The starting design is a 73-residue minibinder in which an N-terminal loop leads into two helices, both lying against the target, a cyclic nucleotide-binding domain-containing protein.

Target sequence, possibly one domain of the protein: MAEHDFRYNLLNPEHTLIECRALTPGRYQVTGNGGSIQSGDTLLVTLKGSRELSMRLLADKVRHLINPRGQWVAVATGPVFGELAIFNWQVNCDSCKTQLDFEFAVDAALGKKAQAPAAEARIKELGWQSKAAKHLCPKCINQEAP

Starting binder: GPPPKSAIFPGTAAYMAPYYDKVVREARRMSRRKIRRIIEVLRAKARVDERDGDREDARAKRRLIRRLERLLA

Every statement about binding here derives from a predicted interface, so structures and outcomes alike are computed rather than measured.

The binder's first helix covers a target loop bearing Tyr8, Leu10 and Leu11, using Met16, Tyr19, Tyr20 and Val23. Its second helix runs past target Pro13 and along the strand from Thr16 to Glu19. Binder Arg37, Arg51 and Asp54 form salt bridges to target Glu14, Glu19 and Lys48, respectively. Each mutant is made from the best design so far, called the template, and is compared with it.

Mutating lysine 45 to tryptophan, in the second helix, leaves predicted binding about the same. Both side chains touch target Leu10 and hydrogen-bond to the Leu17 backbone. The indole also reaches target Ile18, but the binder shifts and its Ala44 loses that same residue, so gains and losses may cancel. Lysine stays.

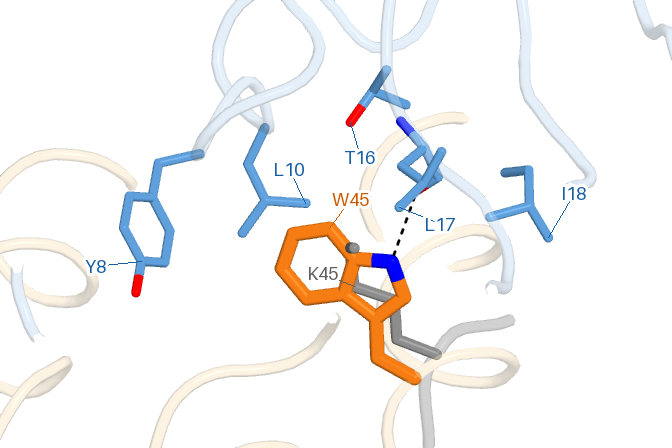
Lysine 45 to tryptophan, with the old side chain in gray, the new one in orange, and target residues including Leu10, Leu17 and Ile18 in blue. Here and below, any dashes link polar atoms that lie close in one sampled model; the text counts only contacts that most of the models share.

Changing tyrosine 15 to glutamate together with tyrosine 19 to serine, both in the first helix, makes no clear difference to predicted affinity. Position 15 gives up hydrogen bonds to target Arg51 and Glu103, and position 19 lets go of target Tyr8 and Leu10. The binder resettles with its N-terminal loop bonded to the backbone of target Cys20 and Lys48, which may compensate. Neither mutation is kept.

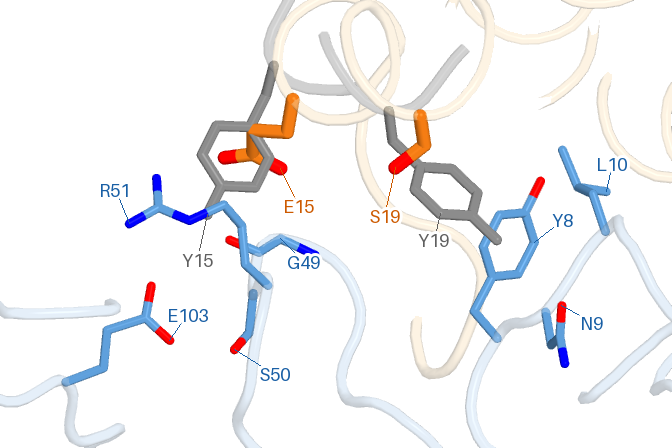
Tyrosine 15 to glutamate and tyrosine 19 to serine, with target Tyr8, Leu10, Arg51 and Glu103.

The single mutant tyrosine 15 to glutamine is predicted to bind better and becomes the template. Glutamine also forfeits the bonds to target Arg51 and Glu103, and only grazes Gly49 and Asn88. In the shifted pose, however, binder Ser6 and Ala7 hydrogen-bond to the backbone of target Cys20, and Ala7 meets target Tyr28. The benefit probably comes from this seating of the loop. The previous mutant also moved the loop, but differed in placing a charge at position 15 and removing Tyr19.

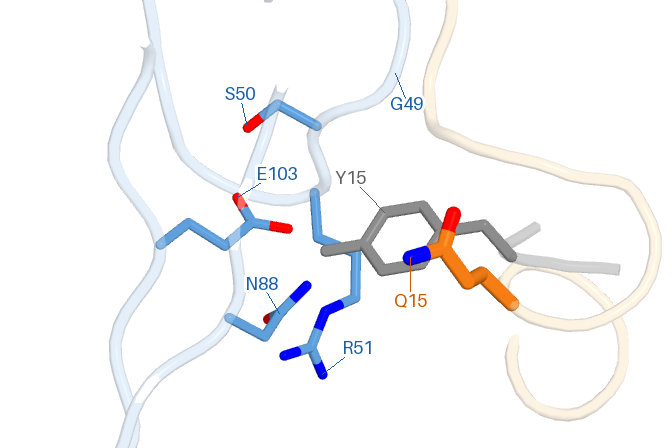
Tyrosine 15 to glutamine, with target Gly49, Arg51, Asn88 and Glu103.

In the N-terminal loop, proline 10 to isoleucine is expected to reduce affinity, and is dropped. Proline rests against target Tyr8, whereas isoleucine finds no stable partner. Binder Ala7 also loses target Tyr28 and Phe81, and binder Ile8 loses target Val45, suggesting that a branched side chain here unsettles the neighbouring stretch.

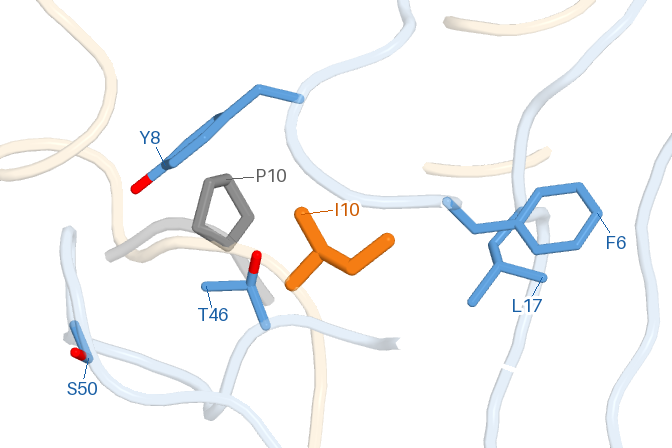
Proline 10 to isoleucine, with target Phe6, Tyr8 and Thr46.

Next door, phenylalanine 9 to glycine is expected to enhance affinity, and is carried forward. Phenylalanine leans on target Lys48 and makes a backbone hydrogen bond with Gly49. Glycine instead pairs with the backbone of target Thr46, while binder Pro10 takes over the Gly49 bond and binder Asp52 gains a salt bridge to Lys48. Having no side chain plausibly lets the main chain lie closer to the target.

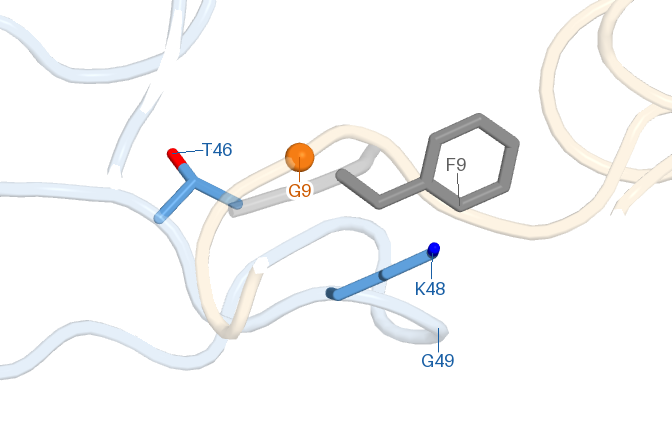
Phenylalanine 9 to glycine, with target Thr46, Lys48 and Gly49.

With methionine 16 to valine, in the first helix, the design is predicted to bind worse. The long, flexible methionine reaches the ring of target Tyr8, and valine appears too short to do so. Binder Lys45 loses that ring too, and the bond from binder Pro10 to target Gly49 disappears. Methionine is retained.

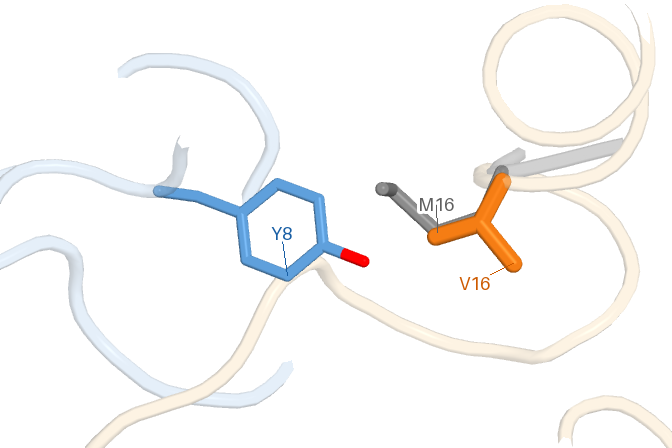
Methionine 16 to valine, with target Tyr8.

Combining glycine 9 to tyrosine with lysine 34 to tryptophan, in the second helix, lowers predicted affinity, so the template stands. Tyr9 behaves like the earlier phenylalanine, touching target Lys48 and bonding to Gly49 in place of Thr46. Trp34 keeps the lysine's contacts with target Leu11 and Pro13 and adds Asn12 and Glu14. The returning ring at position 9 is the likelier cause, although this pair does not isolate it.

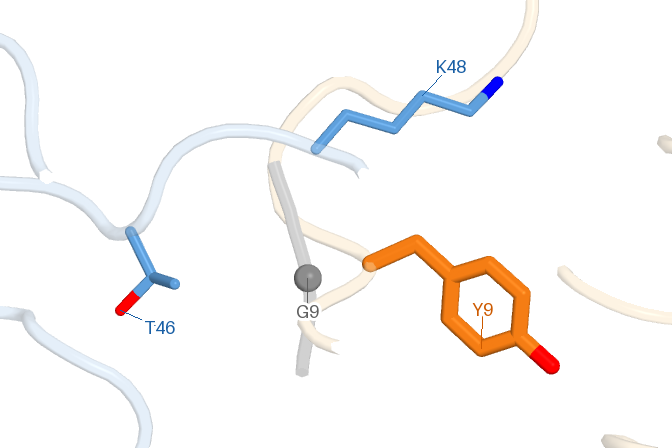
Glycine 9 to tyrosine, with target Thr46 and Lys48.

A mutant carrying proline 10 to tyrosine and methionine 30 to isoleucine is predicted to bind worse and is set aside. Tyr10 preserves the contacts with target Tyr8 and Gly49, and position 30, between the helices, loses only a glancing touch on target Leu11. The contacts do not explain the decline.

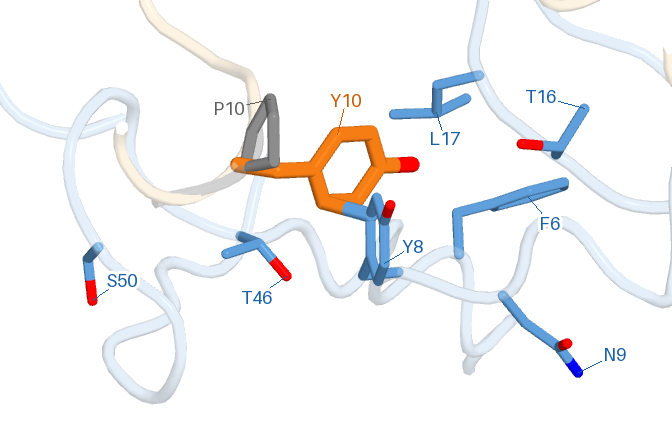
Proline 10 to tyrosine, with target Phe6, Tyr8, Leu17 and Thr46.

Together, alanine 7 to isoleucine and lysine 45 to histidine are expected to enhance affinity, and both enter the template. Ile7 keeps the backbone bonds to target Cys20 and Lys48 and extends the side-chain contact from Tyr28 to Cys20, Met55 and Phe81, a hydrophobic patch suited to a larger aliphatic group. His45 still touches target Tyr8 and bonds to the Leu17 backbone, but trades Leu10 for Ile18. Binder Asp52 also gains a salt bridge to target Arg21. Either mutation, or both, could be responsible.

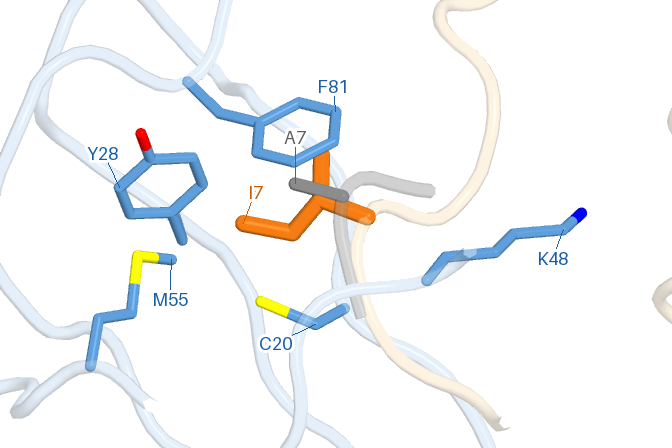
Alanine 7 to isoleucine, with target Cys20, Tyr28, Met55 and Phe81.

Proline 10 to glycine has little effect on predicted binding and is not adopted. The contact with target Tyr8 goes, but the backbone bond to target Gly49 survives, so the proline ring itself seems dispensable.

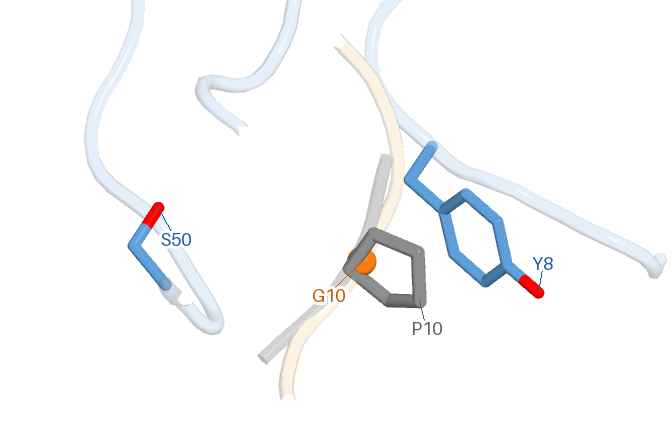
Proline 10 to glycine, with target Tyr8 and Ser50.

The double mutant valine 23 to methionine and aspartate 52 to alanine, with one change in each helix, is predicted to bind far worse and is discarded. Valine touches target Leu10 and Leu11, while methionine holds only Leu10. Alanine cannot form the salt bridge to target Arg21, and binder Pro4 and Ser6 lose their hydrogen bonds to target Arg21 and Cys20. Asp52 may hold the arginine where the loop can use it, but the methionine could share the blame.

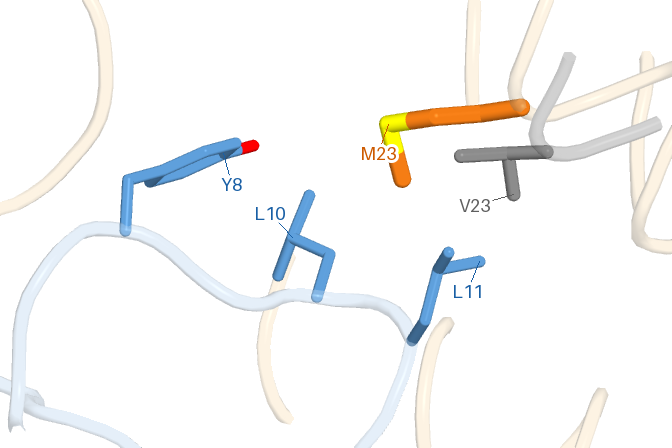
Valine 23 to methionine, with target Tyr8, Leu10 and Leu11.

Tyrosine 19 to glutamate leaves expected affinity essentially unchanged, and the template keeps tyrosine. Glutamate abandons the ring's contacts with target Tyr8 and Leu10 as well as its hydrogen bond to the Leu10 backbone. No new contact accounts for this tolerance, so a residue that looks well engaged may contribute little overall.

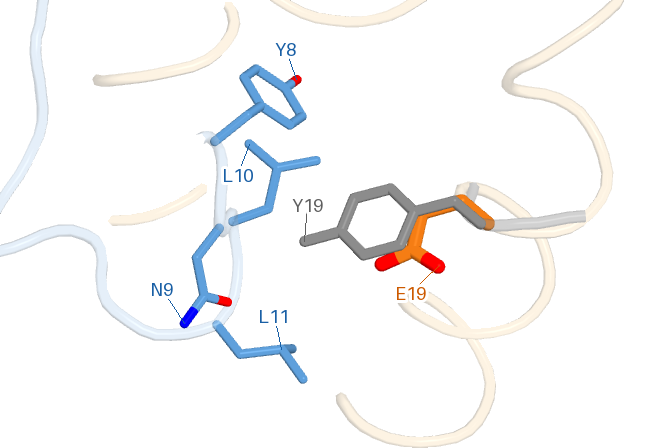
Tyrosine 19 to glutamate, with target Tyr8, Asn9, Leu10 and Leu11.

Shortening isoleucine 7 to valine is predicted to be about neutral. Valine retains the backbone bonds and still touches target Cys20 and Tyr28, though no longer Met55 or Phe81. The nearer part of the patch may be sufficient. Isoleucine remains.

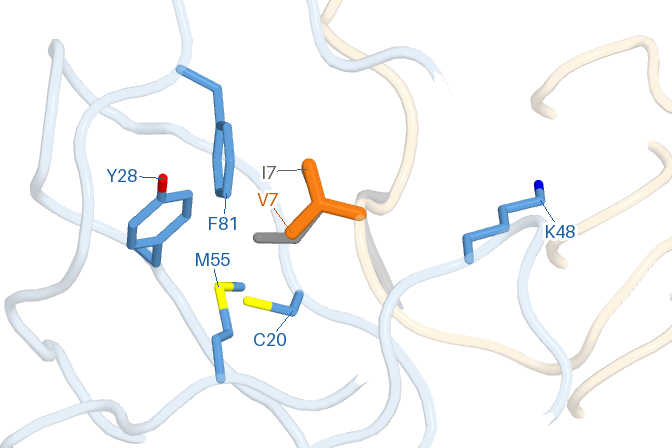
Isoleucine 7 to valine, with target Cys20, Tyr28, Met55 and Phe81.

Pairing lysine 5 to aspartate with tyrosine 20 to leucine is expected to reduce affinity, and neither is taken up. In the loop, position 5 loses a faint contact with target Cys20 and Arg21. In the first helix, position 20 loses target Leu10. The loop also rearranges: binder Ile8 moves onto target Tyr28, Met55 and Leu57, while binder Ile7 loses its backbone bond to Cys20. The cost could lie in the displaced loop or in the thinner cover over Leu10.

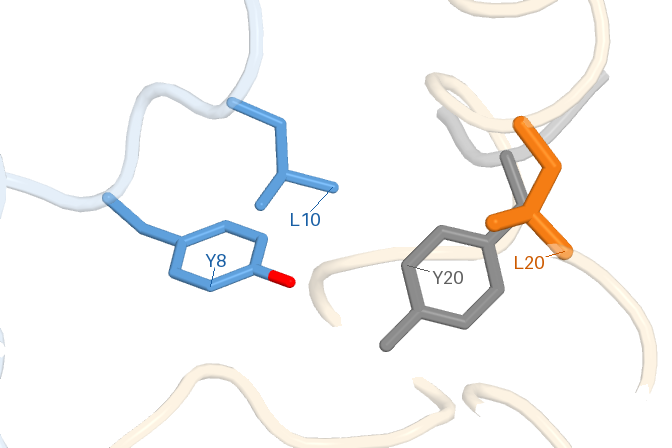
Tyrosine 20 to leucine, with target Tyr8 and Leu10.

The loop mutant isoleucine 8 to tyrosine is predicted to bind better and takes over as the template. Both residues touch target Leu17 and Glu19, but the ring exchanges target Cys20 and Val45 for Ile18 and the target's own Tyr8. Binder His45 now hydrogen-bonds to that target tyrosine, and binder Ile7 swaps target Phe81 for Leu84. The broad aromatic side chain may help the loop and second helix grip one continuous surface.

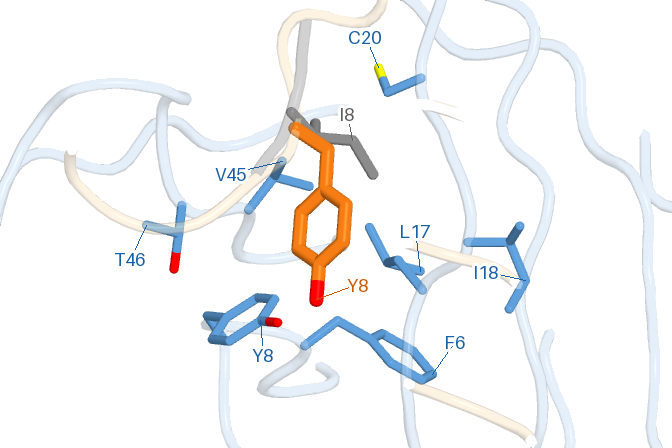
Binder isoleucine 8 to tyrosine, with target Tyr8, Leu17, Ile18, Cys20 and Val45.

With lysine 34 to tryptophan and arginine 51 to phenylalanine, at opposite ends of the second helix, predicted binding holds steady. Trp34 stays against target Pro13 but lacks the hydrogen bond to Leu11. Phe51 gives up the salt bridge to target Glu19, yet replaces a like-charge encounter with target Arg21 by a packing contact, perhaps an even trade. The template is unchanged.

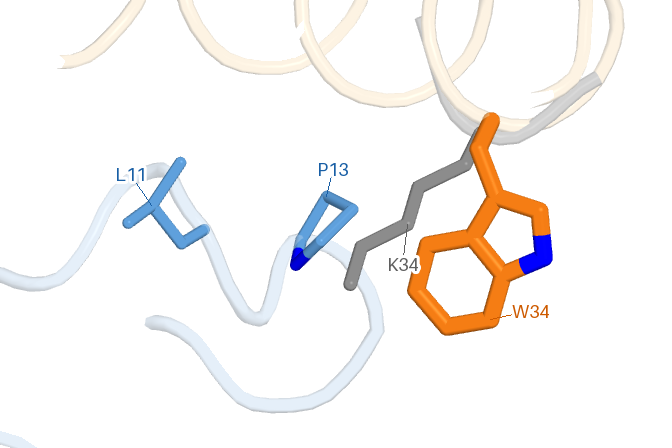
Lysine 34 to tryptophan, with target Leu11 and Pro13.

In the same helix, isoleucine 38 to lysine is expected to leave affinity much as it is, and is not kept. Hydrophobic contact with target Leu10 and Pro13 gives way to a hydrogen bond to the Leu10 backbone, and binder Lys34 releases target Leu11 and Pro13. The new bond may offset these losses.

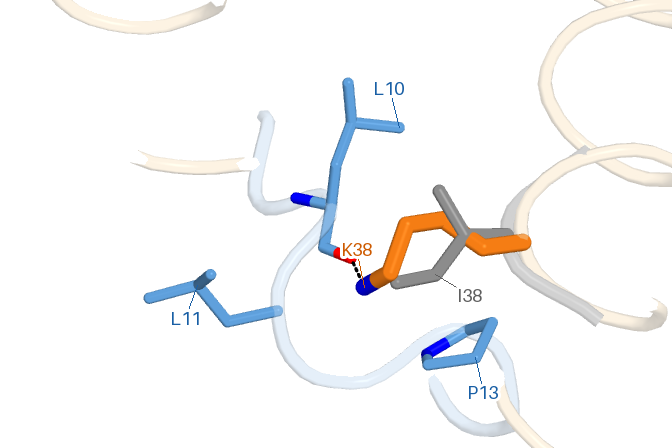
Isoleucine 38 to lysine, with target Leu10, Leu11 and Pro13.

Proline 10 to glycine, now in the template carrying binder Tyr8, again gives no clear change in predicted binding. As before, it loses the contact with target Tyr8 and preserves the backbone bond to target Gly49. Proline stays.

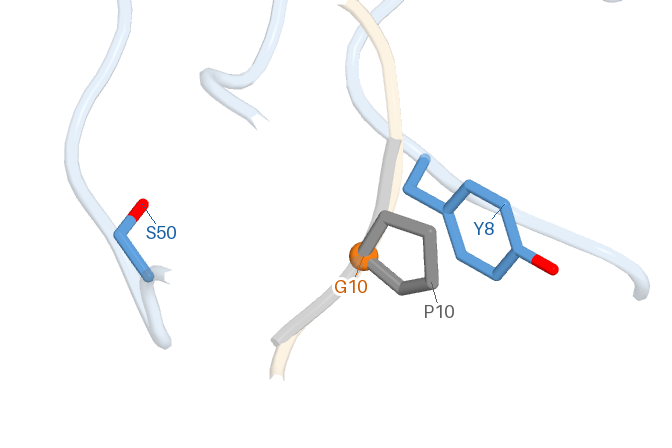
Proline 10 to glycine, shown with target Tyr8 and Ser50.

The mutant lysine 22 to arginine, in the first helix, is predicted to bind about as well as the template and is not adopted. Lysine only brushes target Leu11 and arginine makes no lasting contact, as fits a charge-preserving swap at the edge of the interface.

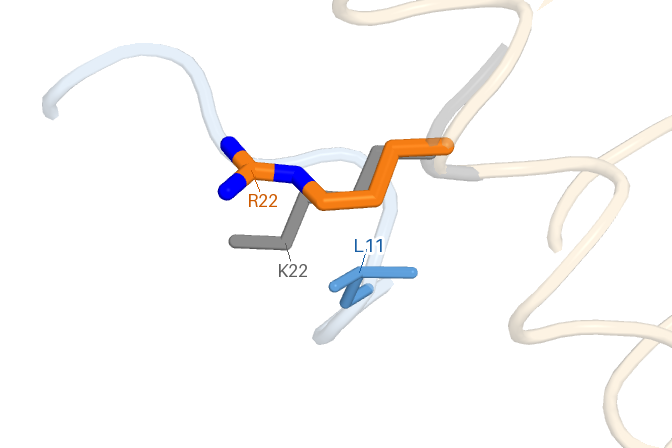
Lysine 22 to arginine, with target Leu11.

The best design overall carries alanine 7 to isoleucine, isoleucine 8 to tyrosine, phenylalanine 9 to glycine, tyrosine 15 to glutamine and lysine 45 to histidine. It is predicted to bind far better than the starting design, and its interface is modelled with confidence.

Final binder: GPPPKSIYGPGTAAQMAPYYDKVVREARRMSRRKIRRIIEVLRAHARVDERDGDREDARAKRRLIRRLERLLA

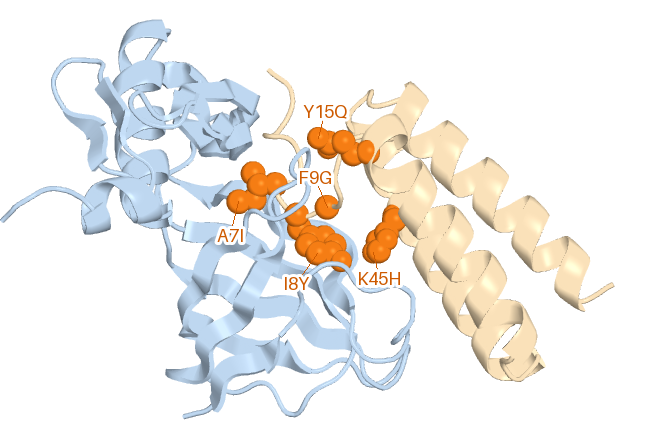
The whole final complex, with the target in pale blue, the binder in pale orange and the side chains that differ from the start as orange spheres.

Against this target, the predictions favor a binder whose N-terminal loop makes backbone hydrogen bonds with target Cys20, Thr46 and Lys48 through Ser50. Within that loop, they favor isoleucine or valine at position 7 for the patch around target Tyr28, tyrosine at 8 against target Tyr8, Leu17 and Ile18, glycine at 9, and proline or glycine at 10. At binder position 15, glutamine is preferred to tyrosine, apparently because it lets the loop settle.

On the helices, the favored design has methionine at 16 reaching target Tyr8 and histidine at 45 bonding to the target Leu17 backbone. It also keeps Tyr20 and Val23 over target Leu10 and the acidic Asp52 beside target Arg21, although the support for these residues and for the histidine comes from double mutants. Binder positions 19, 22, 34, 38 and 51 each tolerate a substitution in at least one mutant. The predictions argue against isoleucine at 10 and valine at 16, against an aromatic ring at 9 and possibly at 10, and most strongly against combining methionine at 23 with loss of the acid at 52.